# Nanobody substitutions against a translational machinery protein

The target is a translational machinery protein from Pseudomonadota.

Target sequence: MSHYHAVIWVDHREAHVIRFGKDEAESALVHAHGGDRQIHHRSGSVSGRHGTEDPDFCRKVAEAVRTSSEVLLTGPAAAKLHLYDWWKKHDAPTADKIVGIESADHPSDGQLLKHARAYFDAKDRMRPQA

Starting nanobody (both chains are numbered sequentially): EVQLVESGGGQVETGGSLRLSCQASGSVDSILFTAWFRQRPGKEREFVATIENFKGTTTYGSSVKGRFTISRDNAKSTVYLQMNSLKPEDTAVYYCYAFALSEESWGQGTQVTVSS

Backbone model:
Amino acid sequence: MSHYHAVIWVDHREAHVIRFGKDEAESALVHAHGGDRQIHHRSGSVSGRHGTEDPDFCRKVAEAVRTSSEVLLTGPAAAKLHLYDWWKKHDAPTADKIVGIESADHPSDGQLLKHARAYFDAKDRMRPQA
Amino acid sequence: EVQLVESGGGQVETGGSLRLSCQASGSVDSILFTAWFRQRPGKEREFVATIENFKGTTTYGSSVKGRFTISRDNAKSTVYLQMNSLKPEDTAVYYCYAFALSEESWGQGTQVTVSS
Repeated sequence: MSHYHAVIWVDHREAHVIRFGKDEAESALVHAHGGDRQIHHRSGSVSGRHGTEDPDFCRKVAEAVRTSSEVLLTGPAAAKLHLYDWWKKHDAPTADKIVGIESADHPSDGQLLKHARAYFDAKDRMRPQA
Repeated sequence: EVQLVESGGGQVETGGSLRLSCQASGSVDSILFTAWFRQRPGKEREFVATIENFKGTTTYGSSVKGRFTISRDNAKSTVYLQMNSLKPEDTAVYYCYAFALSEESWGQGTQVTVSS
């Protein structure tokens, strides 16, 4: 089944990605530091704070939604904005998939999926009619 | 919670213009998109126009594209529907709609009547 939609929850450490279609959903977890090279800091930043400064993290999150056409981006703080800005500069096709950016504090995967389904169900009624 | 109040409905002649307003209150910073729907006599409620907050993208129903324009004033938390070149078939109750906080909110509706 096609996973036309996706939702991402991202913070400074990781991204939770859920791809979903009508009756199915598939979760993935992308770690900023899991198996990747150490993030390099600039200008006196405290160590290990922003995974979205790591281009490999940004690419891996983009790969997790590669087959999706519309993506809702969420997170509690600045990471979602940093990720979107990186994609605007370096991966315009991925940036073009983002249909919304929202604040969200530590939802469960179930809560995140429920919200994303409600969002896209409502948005799908906003299509031109014949 | 978001509350929506429509205004600006009324009677107008064929070919005329009318502007609807939808003022939002409550959790307005949580609105992801705002839309207009209408319910014509004997018909189900149908999509008219939408504007999303993130990119400001607008989308129109095919029967109103080119004649209606949706816009927003963020300072007033208000969304407008400019309706030009009105036709008798545009006669309907127009409803404002918003999606916020995983929930849909609807206004009370405002009547638009287009006379021959």

All structures here are models, and every effect on binding is predicted from them rather than measured.

## 1. Binder positions 50, 52 and 101

Would you expect T50->N, E52->Q and L101->N to push the binder's affinity up or down?

Prediction: Up, and this mutant becomes the current lead.

In CDR2, N50 rests against target M126 as threonine did, and Q52 sheds a negative charge while still only grazing target V99 and K123. Position 101 in CDR3 has no lasting contact either way. Elsewhere, binder K55 moves its hydrogen bond from the backbone of target I98 to target Y84. Binder T59 gains one to the target M126 backbone, while binder F37 leaves that methionine. The benefit may come from this rearrangement.

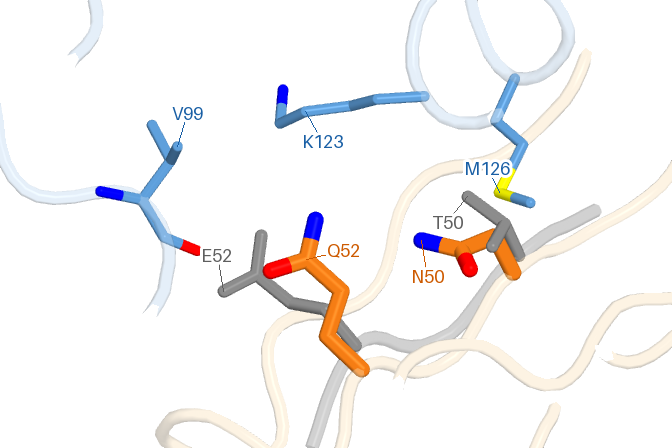
E52->Q and T50->N near target V99, K123 and M126, with old side chains gray, new ones orange and target residues blue. Dashes in these pictures mark polar contacts in a single prediction; the text goes by what most predictions agree on, which may be fewer bonds.

## 2. Binder positions 32, 33 and 99

Is the mutant with L32->Y, F33->Y and F99->D the better binder?

Prediction: No, far worse.

The mutant cannot be placed reliably. In the current lead, CDR1's L32 touches target E102 and Y119, and F33 covers target Y119, A122, K123 and M126. CDR3's F99 lies against target A118, Y119 and A122. Burying an aspartate on that largely nonpolar helix face could be costly, though the tyrosines may also contribute.

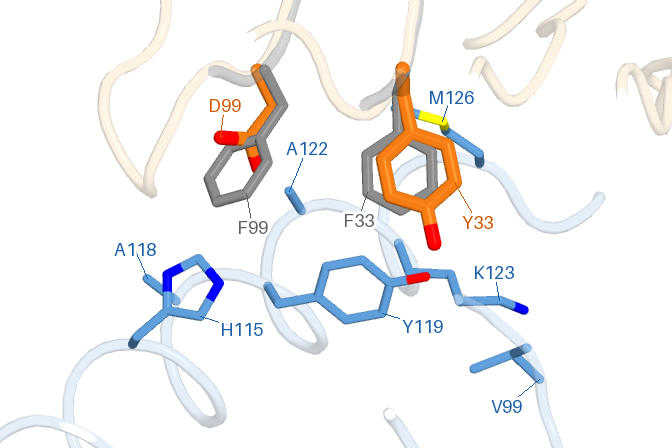
F33->Y and F99->D, laid onto the earlier pose, near target A118, Y119, A122 and M126.

## 3. Binder positions 97 and 99

Is Y97->H with F99->H an upgrade?

Prediction: No, a large downgrade.

Binder Y97 normally leans on target M126, with binder F99 on the helix nearby. Histidine keeps a ring at both CDR3 positions, but a smaller, more polar one that probably covers these surfaces poorly. No dependable binding arrangement emerges.

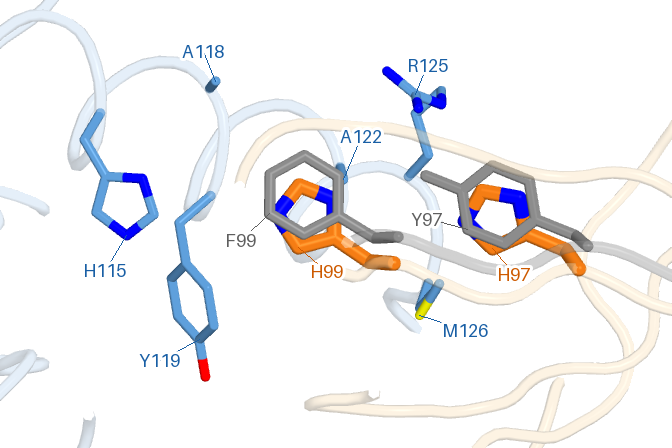
F99->H and Y97->H near target A118, Y119, A122 and M126.

## 4. Binder positions 32 and 34

Can the L32->A, T34->A mutant out-bind the current lead?

Prediction: Yes, it can, and both substitutions are carried forward.

In CDR1, A32 keeps leucine's contact with target Y119 but gives up target E102. Position 34 has no persistent target contact before or after. Binder Q52, meanwhile, gains a hydrogen bond to the backbone of target V99. Trimming CDR1 may let the neighboring loop settle closer, but the two alanines' contributions cannot be separated.

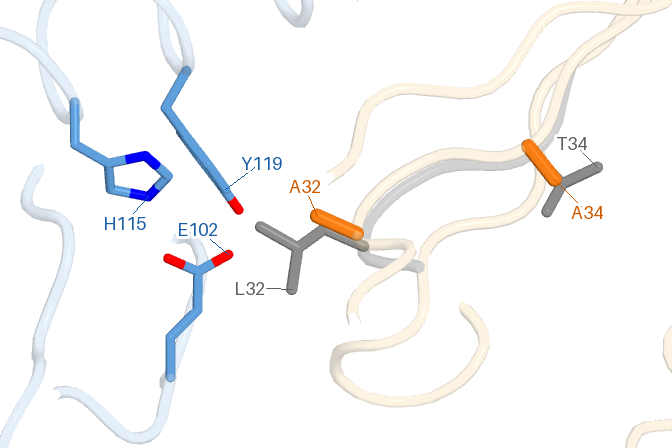
L32->A and T34->A with target E102, H115 and Y119.

## 5. Binder positions 32 and 50

Say whether A32->R with N50->D raises binding.

Prediction: It doesn't; it lowers it sharply.

The modelled placement becomes uncertain. Binder A32 sat against target Y119, and binder N50 against target M126. Both now carry charges, and arginine adds considerable bulk, which plausibly suits neither neighbor.

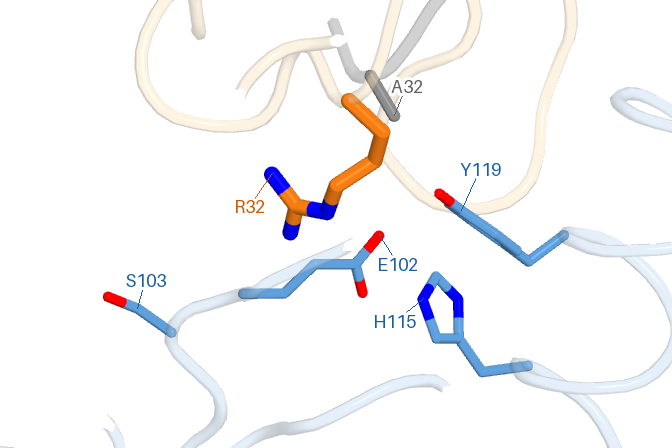
A32->R near target E102, H115 and Y119.

## 6. Binder positions 33 and 50

Do F33->Y and N50->H make this a better binder?

Prediction: No, a much worse one.

Binder Y33 keeps all of phenylalanine's partners and adds hydrogen bonding to the target backbone at Y119 and K123. Binder H50 still meets target M126, as does binder F37 once more. These contacts do not explain the loss, but they show that extra hydrogen bonds are no guarantee of a better prediction.

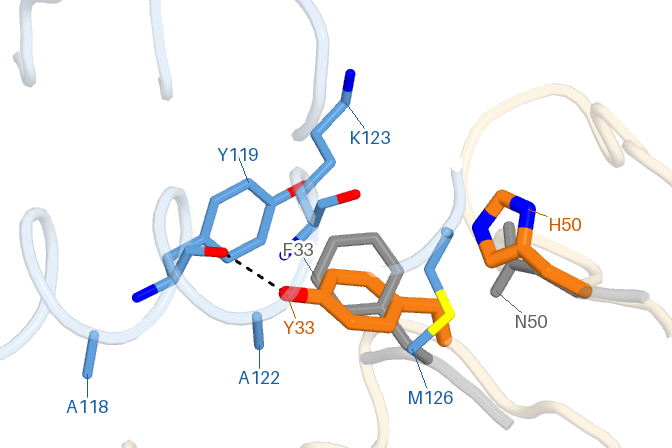
F33->Y and N50->H near target Y119, A122, K123 and M126.

## 7. Binder positions 33, 35 and 52

Which way do F33->T, A35->L and Q52->L move affinity?

Prediction: Down, a long way.

No trustworthy complex is found. Threonine removes binder F33's broad ring from the helix, and leucine may crowd the spot where binder A35 meets target M126. In the current lead, Q52 hydrogen-bonds to target Y119 and the target V99 backbone, which a leucine side chain cannot do.

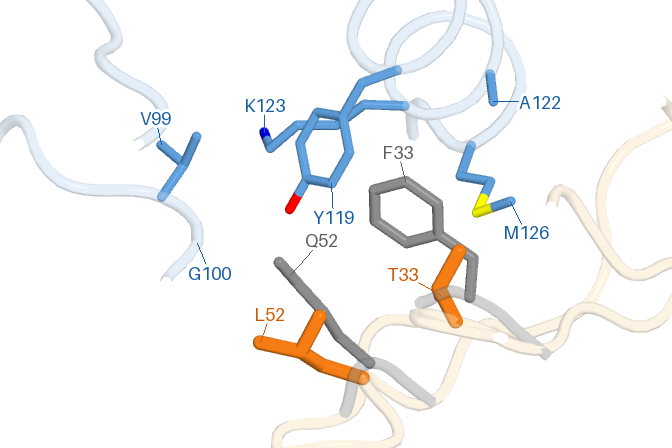
F33->T and Q52->L, laid onto the earlier pose, near target V99, Y119 and M126.

## 8. Binder positions 50 and 53

Does the N50->T, N53->K mutant come out as the better binder?

Prediction: No, it is comparable, and the current lead stays.

Threonine contacts target M126 just as asparagine does, and CDR2 position 53 stays out of regular contact. Binder Q52 loses its bond to the target V99 backbone without an evident net cost. Position 50 seems to accept either small, neutral side chain.

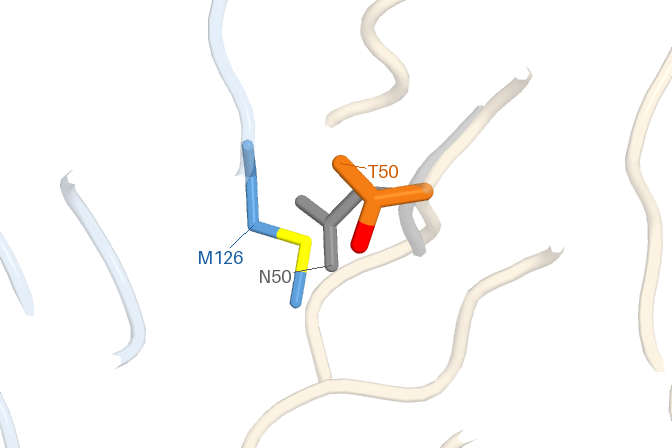
N50->T beside target M126.

## 9. Binder positions 33, 97 and 102

Are F33->V, Y97->E and S102->L an upgrade?

Prediction: No, a steep downgrade.

Where this mutant would sit is unclear. It removes two binder rings that contact target M126, replacing one with a charge. It also discards the hydroxyl of CDR3's S102, which hydrogen-bonds to target H115. Any of these losses could matter.

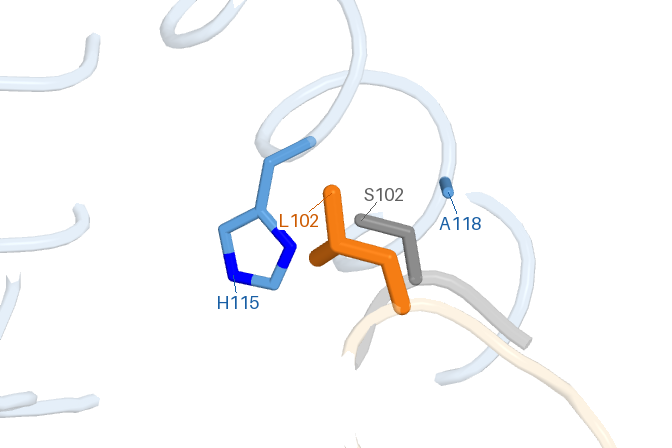
S102->L, laid onto the earlier pose, near target H115 and A118.

## 10. Binder positions 50 and 52

Can N50->T with Q52->E out-bind the current lead?

Prediction: No, it falls short.

Binder T50 keeps the contact with target M126, but E52 only brushes target V99, losing glutamine's hydrogen bonds to that backbone and to target Y119. Binder K55 also lets go of target Y84. Since T50 appears tolerated in mutant 8, glutamate is the likelier cause. Unlike glutamine's amide, its carboxylate cannot donate a hydrogen bond.

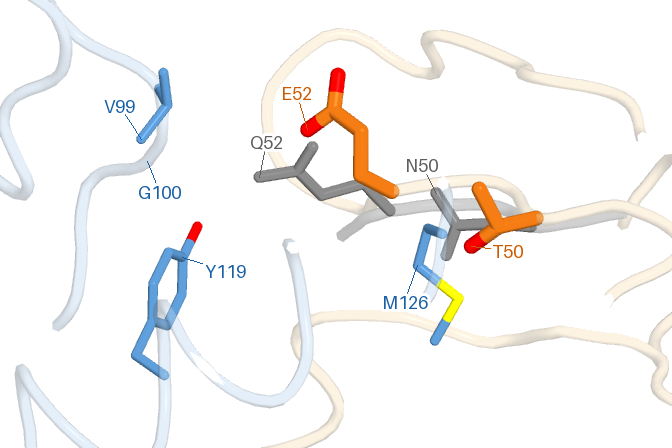
Q52->E and N50->T near target V99, Y119 and M126.

## 11. Binder positions 50 and 99

Say whether N50->S with F99->T raises binding.

Prediction: It doesn't; binding drops greatly.

The docking is too uncertain to give new contacts. In the current lead, binder F99 spans target H115, A118, Y119 and A122, a reach threonine cannot match. That looks more disruptive than shortening binder N50 beside target M126, although neither is tested alone.

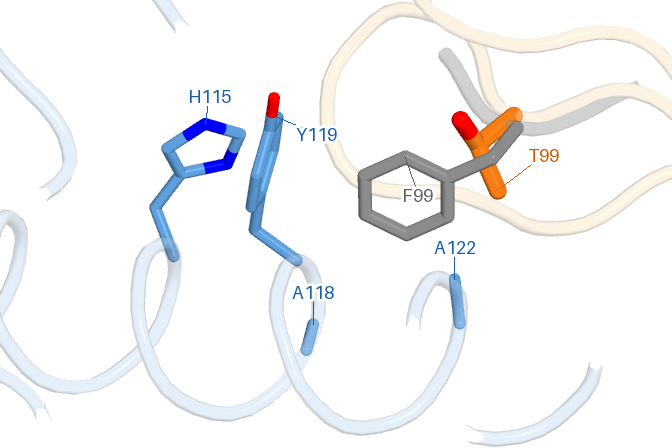
F99->T, laid onto the earlier pose, near target H115, A118, Y119 and A122.

## 12. Binder positions 59 and 104

Do T59->P and E104->D make a better binder?

Prediction: No, a far worse one.

In CDR3, the shorter D104 preserves the salt bridge to target R125, and binder Y97 gains a hydrogen bond there. In CDR2, P59 loses threonine's faint contact with target M126, while K55 switches from target Y84 back to the target I98 backbone. Proline may distort the binder's backbone, but the contacts hardly account for so large a drop.

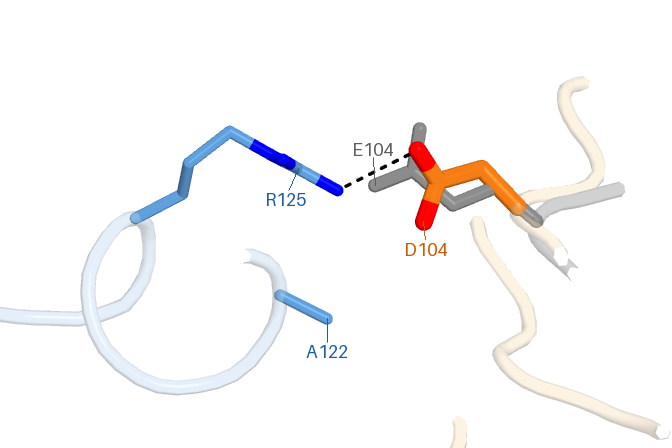
E104->D near target A122 and R125.

## 13. Binder positions 97, 99 and 102

What is your guess for Y97->F, F99->Y and S102->Y: affinity up or down?

Prediction: Down, substantially.

Binder F97 stays against target M126. Binder Y99 adds a hydrogen bond to the target Y119 backbone but loses target H115, which binder Y102 now touches without serine's hydrogen bond. Binder Q52 also loses its bond to target V99. The added bulk may shift CDR3 out of its close fit.

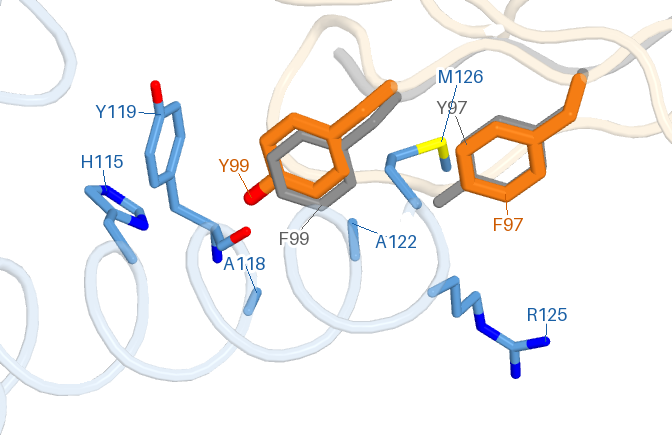
F99->Y and Y97->F near target H115, Y119, A122 and M126.

## 14. Binder positions 33, 35 and 50

Is the F33->W, A35->V, N50->H mutant the better binder?

Prediction: No, much worse.

All three binder positions contact target M126 in the current lead, and all three grow. Overcrowding around the methionine is a reasonable guess, though the model settles on no convincing placement to confirm it.

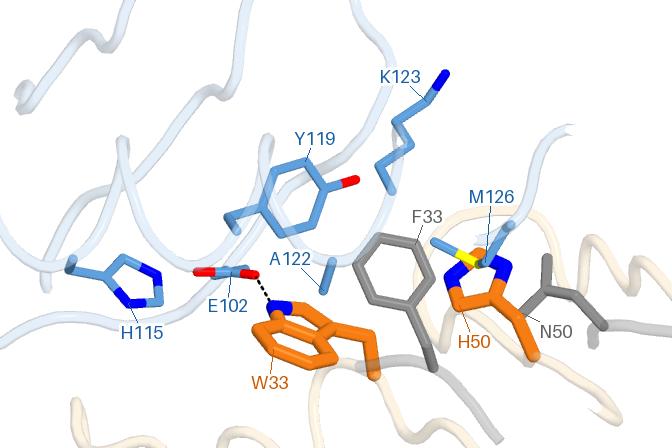
F33->W and N50->H near target Y119, K123 and M126.

## 15. Binder positions 54, 55 and 102

Are F54->Y, K55->R and S102->F an upgrade?

Prediction: No, a major downgrade.

CDR2's F54 nestles among target Y84, I98, V99, G100 and I101. Tyrosine keeps the last three, loses I98, and meets Y84 through a hydrogen bond instead. Binder R55 preserves lysine's bond to target Y84, while binder F102 touches target H115 without serine's hydrogen bond. Poorer nonpolar burial at 54 and the lost bond at 102 are both possible causes.

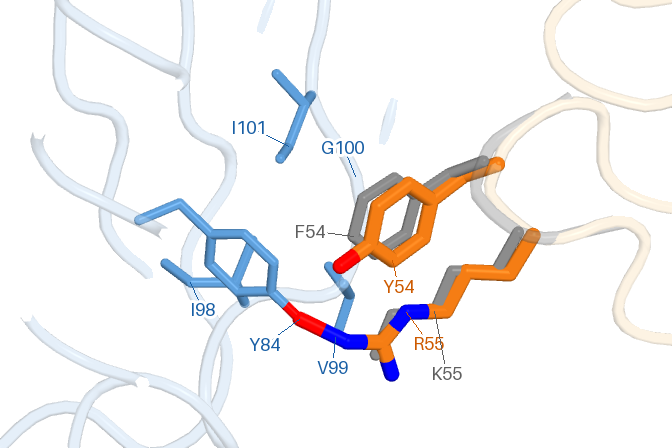
F54->Y and K55->R near target Y84, I98, V99, G100 and I101.

## 16. Binder positions 33, 99 and 104

Can the F33->L, F99->H, E104->Y mutant out-bind the current lead?

Prediction: No, it falls far short.

Binder L33 loses target A122, and binder H99 retains only a glancing contact with target H115. Binder Y104 reaches target A118, A122 and the Y119 backbone, but forfeits the salt bridge to target R125. Even with new contacts from binder F47 and Y97, this apparently cannot replace two phenylalanines and a charge pair.

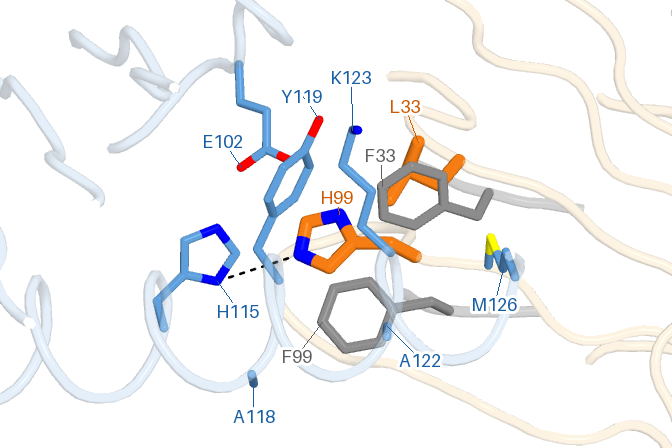
F33->L and F99->H near target H115, Y119, A122 and M126.

## 17. Binder positions 50 and 54

Say whether N50->E with F54->Y raises binding.

Prediction: It doesn't; it lowers it greatly.

Binder E50 remains against target M126 and gains a salt bridge to target K123. Binder Y54, however, now contacts only target L81 and I101, having left Y84 and I98 through G100. As in mutant 15, the hydroxyl seems to disturb the ring's seating, though a charge beside methionine may also cost something.

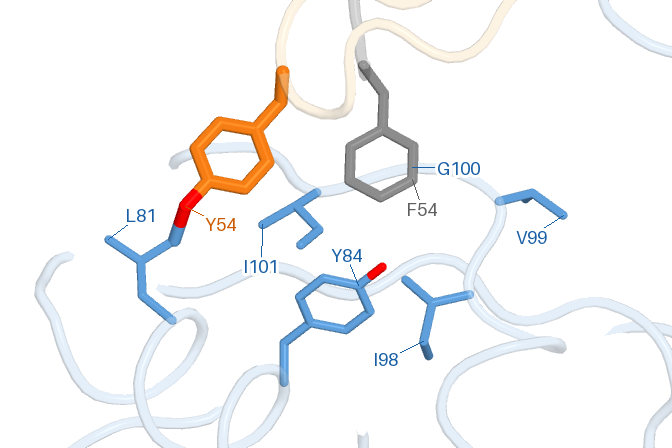
F54->Y near target L81, Y84, I98 and I101.

## 18. Binder positions 50, 99 and 104

Do N50->I, F99->L and E104->K make a better binder?

Prediction: No, a far worse one.

The complex is again poorly defined. Binder K104 puts a positive charge where glutamate paired with target R125, inviting repulsion. Binder L99 lacks the flat ring that covered the helix, and I50 adds a branched hydrocarbon beside target M126. Their separate effects are unknown.

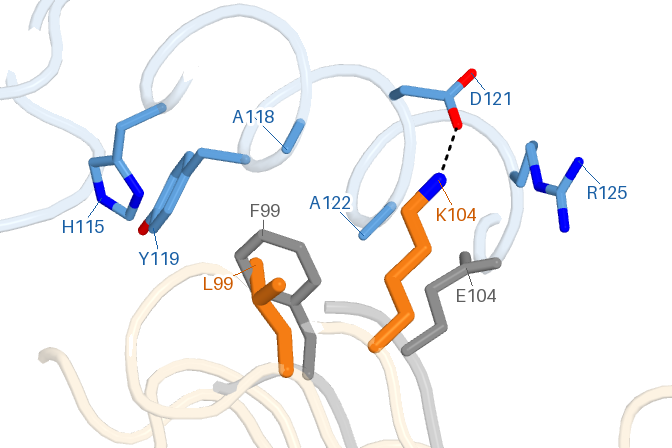
F99->L and E104->K near target Y119, A122 and R125.

## What this target wants from a binder

The best design is mutant 4, carrying L32->A, T34->A, T50->N, E52->Q and L101->N. It is predicted to bind far better than the starting nanobody, with a confidently modelled interface.

Final sequence: EVQLVESGGGQVETGGSLRLSCQASGSVDSIAFAAWFRQRPGKEREFVANIQNFKGTTTYGSSVKGRFTISRDNAKSTVYLQMNSLKPEDTAVYYCYAFANSEESWGQGTQVTVSS

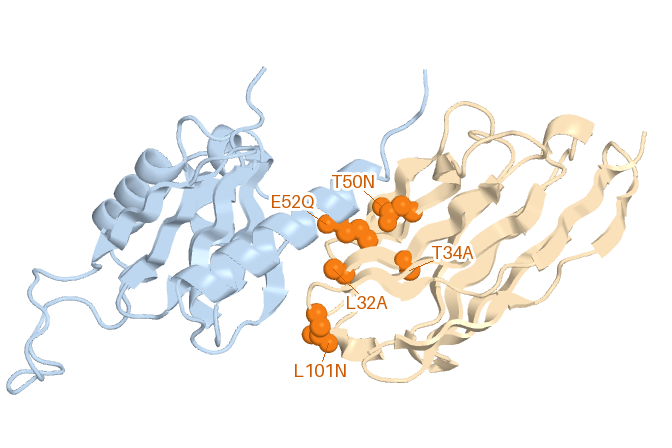
The final complex, with the target pale blue, the binder pale orange and side chains that differ from the start as orange spheres.

The predictions favor three phenylalanines on the binder: F33 and F99 against the target helix around Y119 and A122, and F54 against target Y84 and I98 through I101. Every mutant replacing one fares far worse, even with tyrosine, though always alongside other substitutions. Target M126 is enclosed by binder F33, A35, F47, Y97 and position 50, where neutral asparagine or threonine appears suitable.

Around this core, the models favor small alanines at binder positions 32 and 34 and glutamine over glutamate at 52. The best design also pairs binder K55 with target Y84, binder S102 with target H115, and binder E104 with target R125.

The predictions argue against crowding the methionine, putting charges on nonpolar surfaces, and giving up a well-seated ring for an extra hydrogen bond or salt bridge.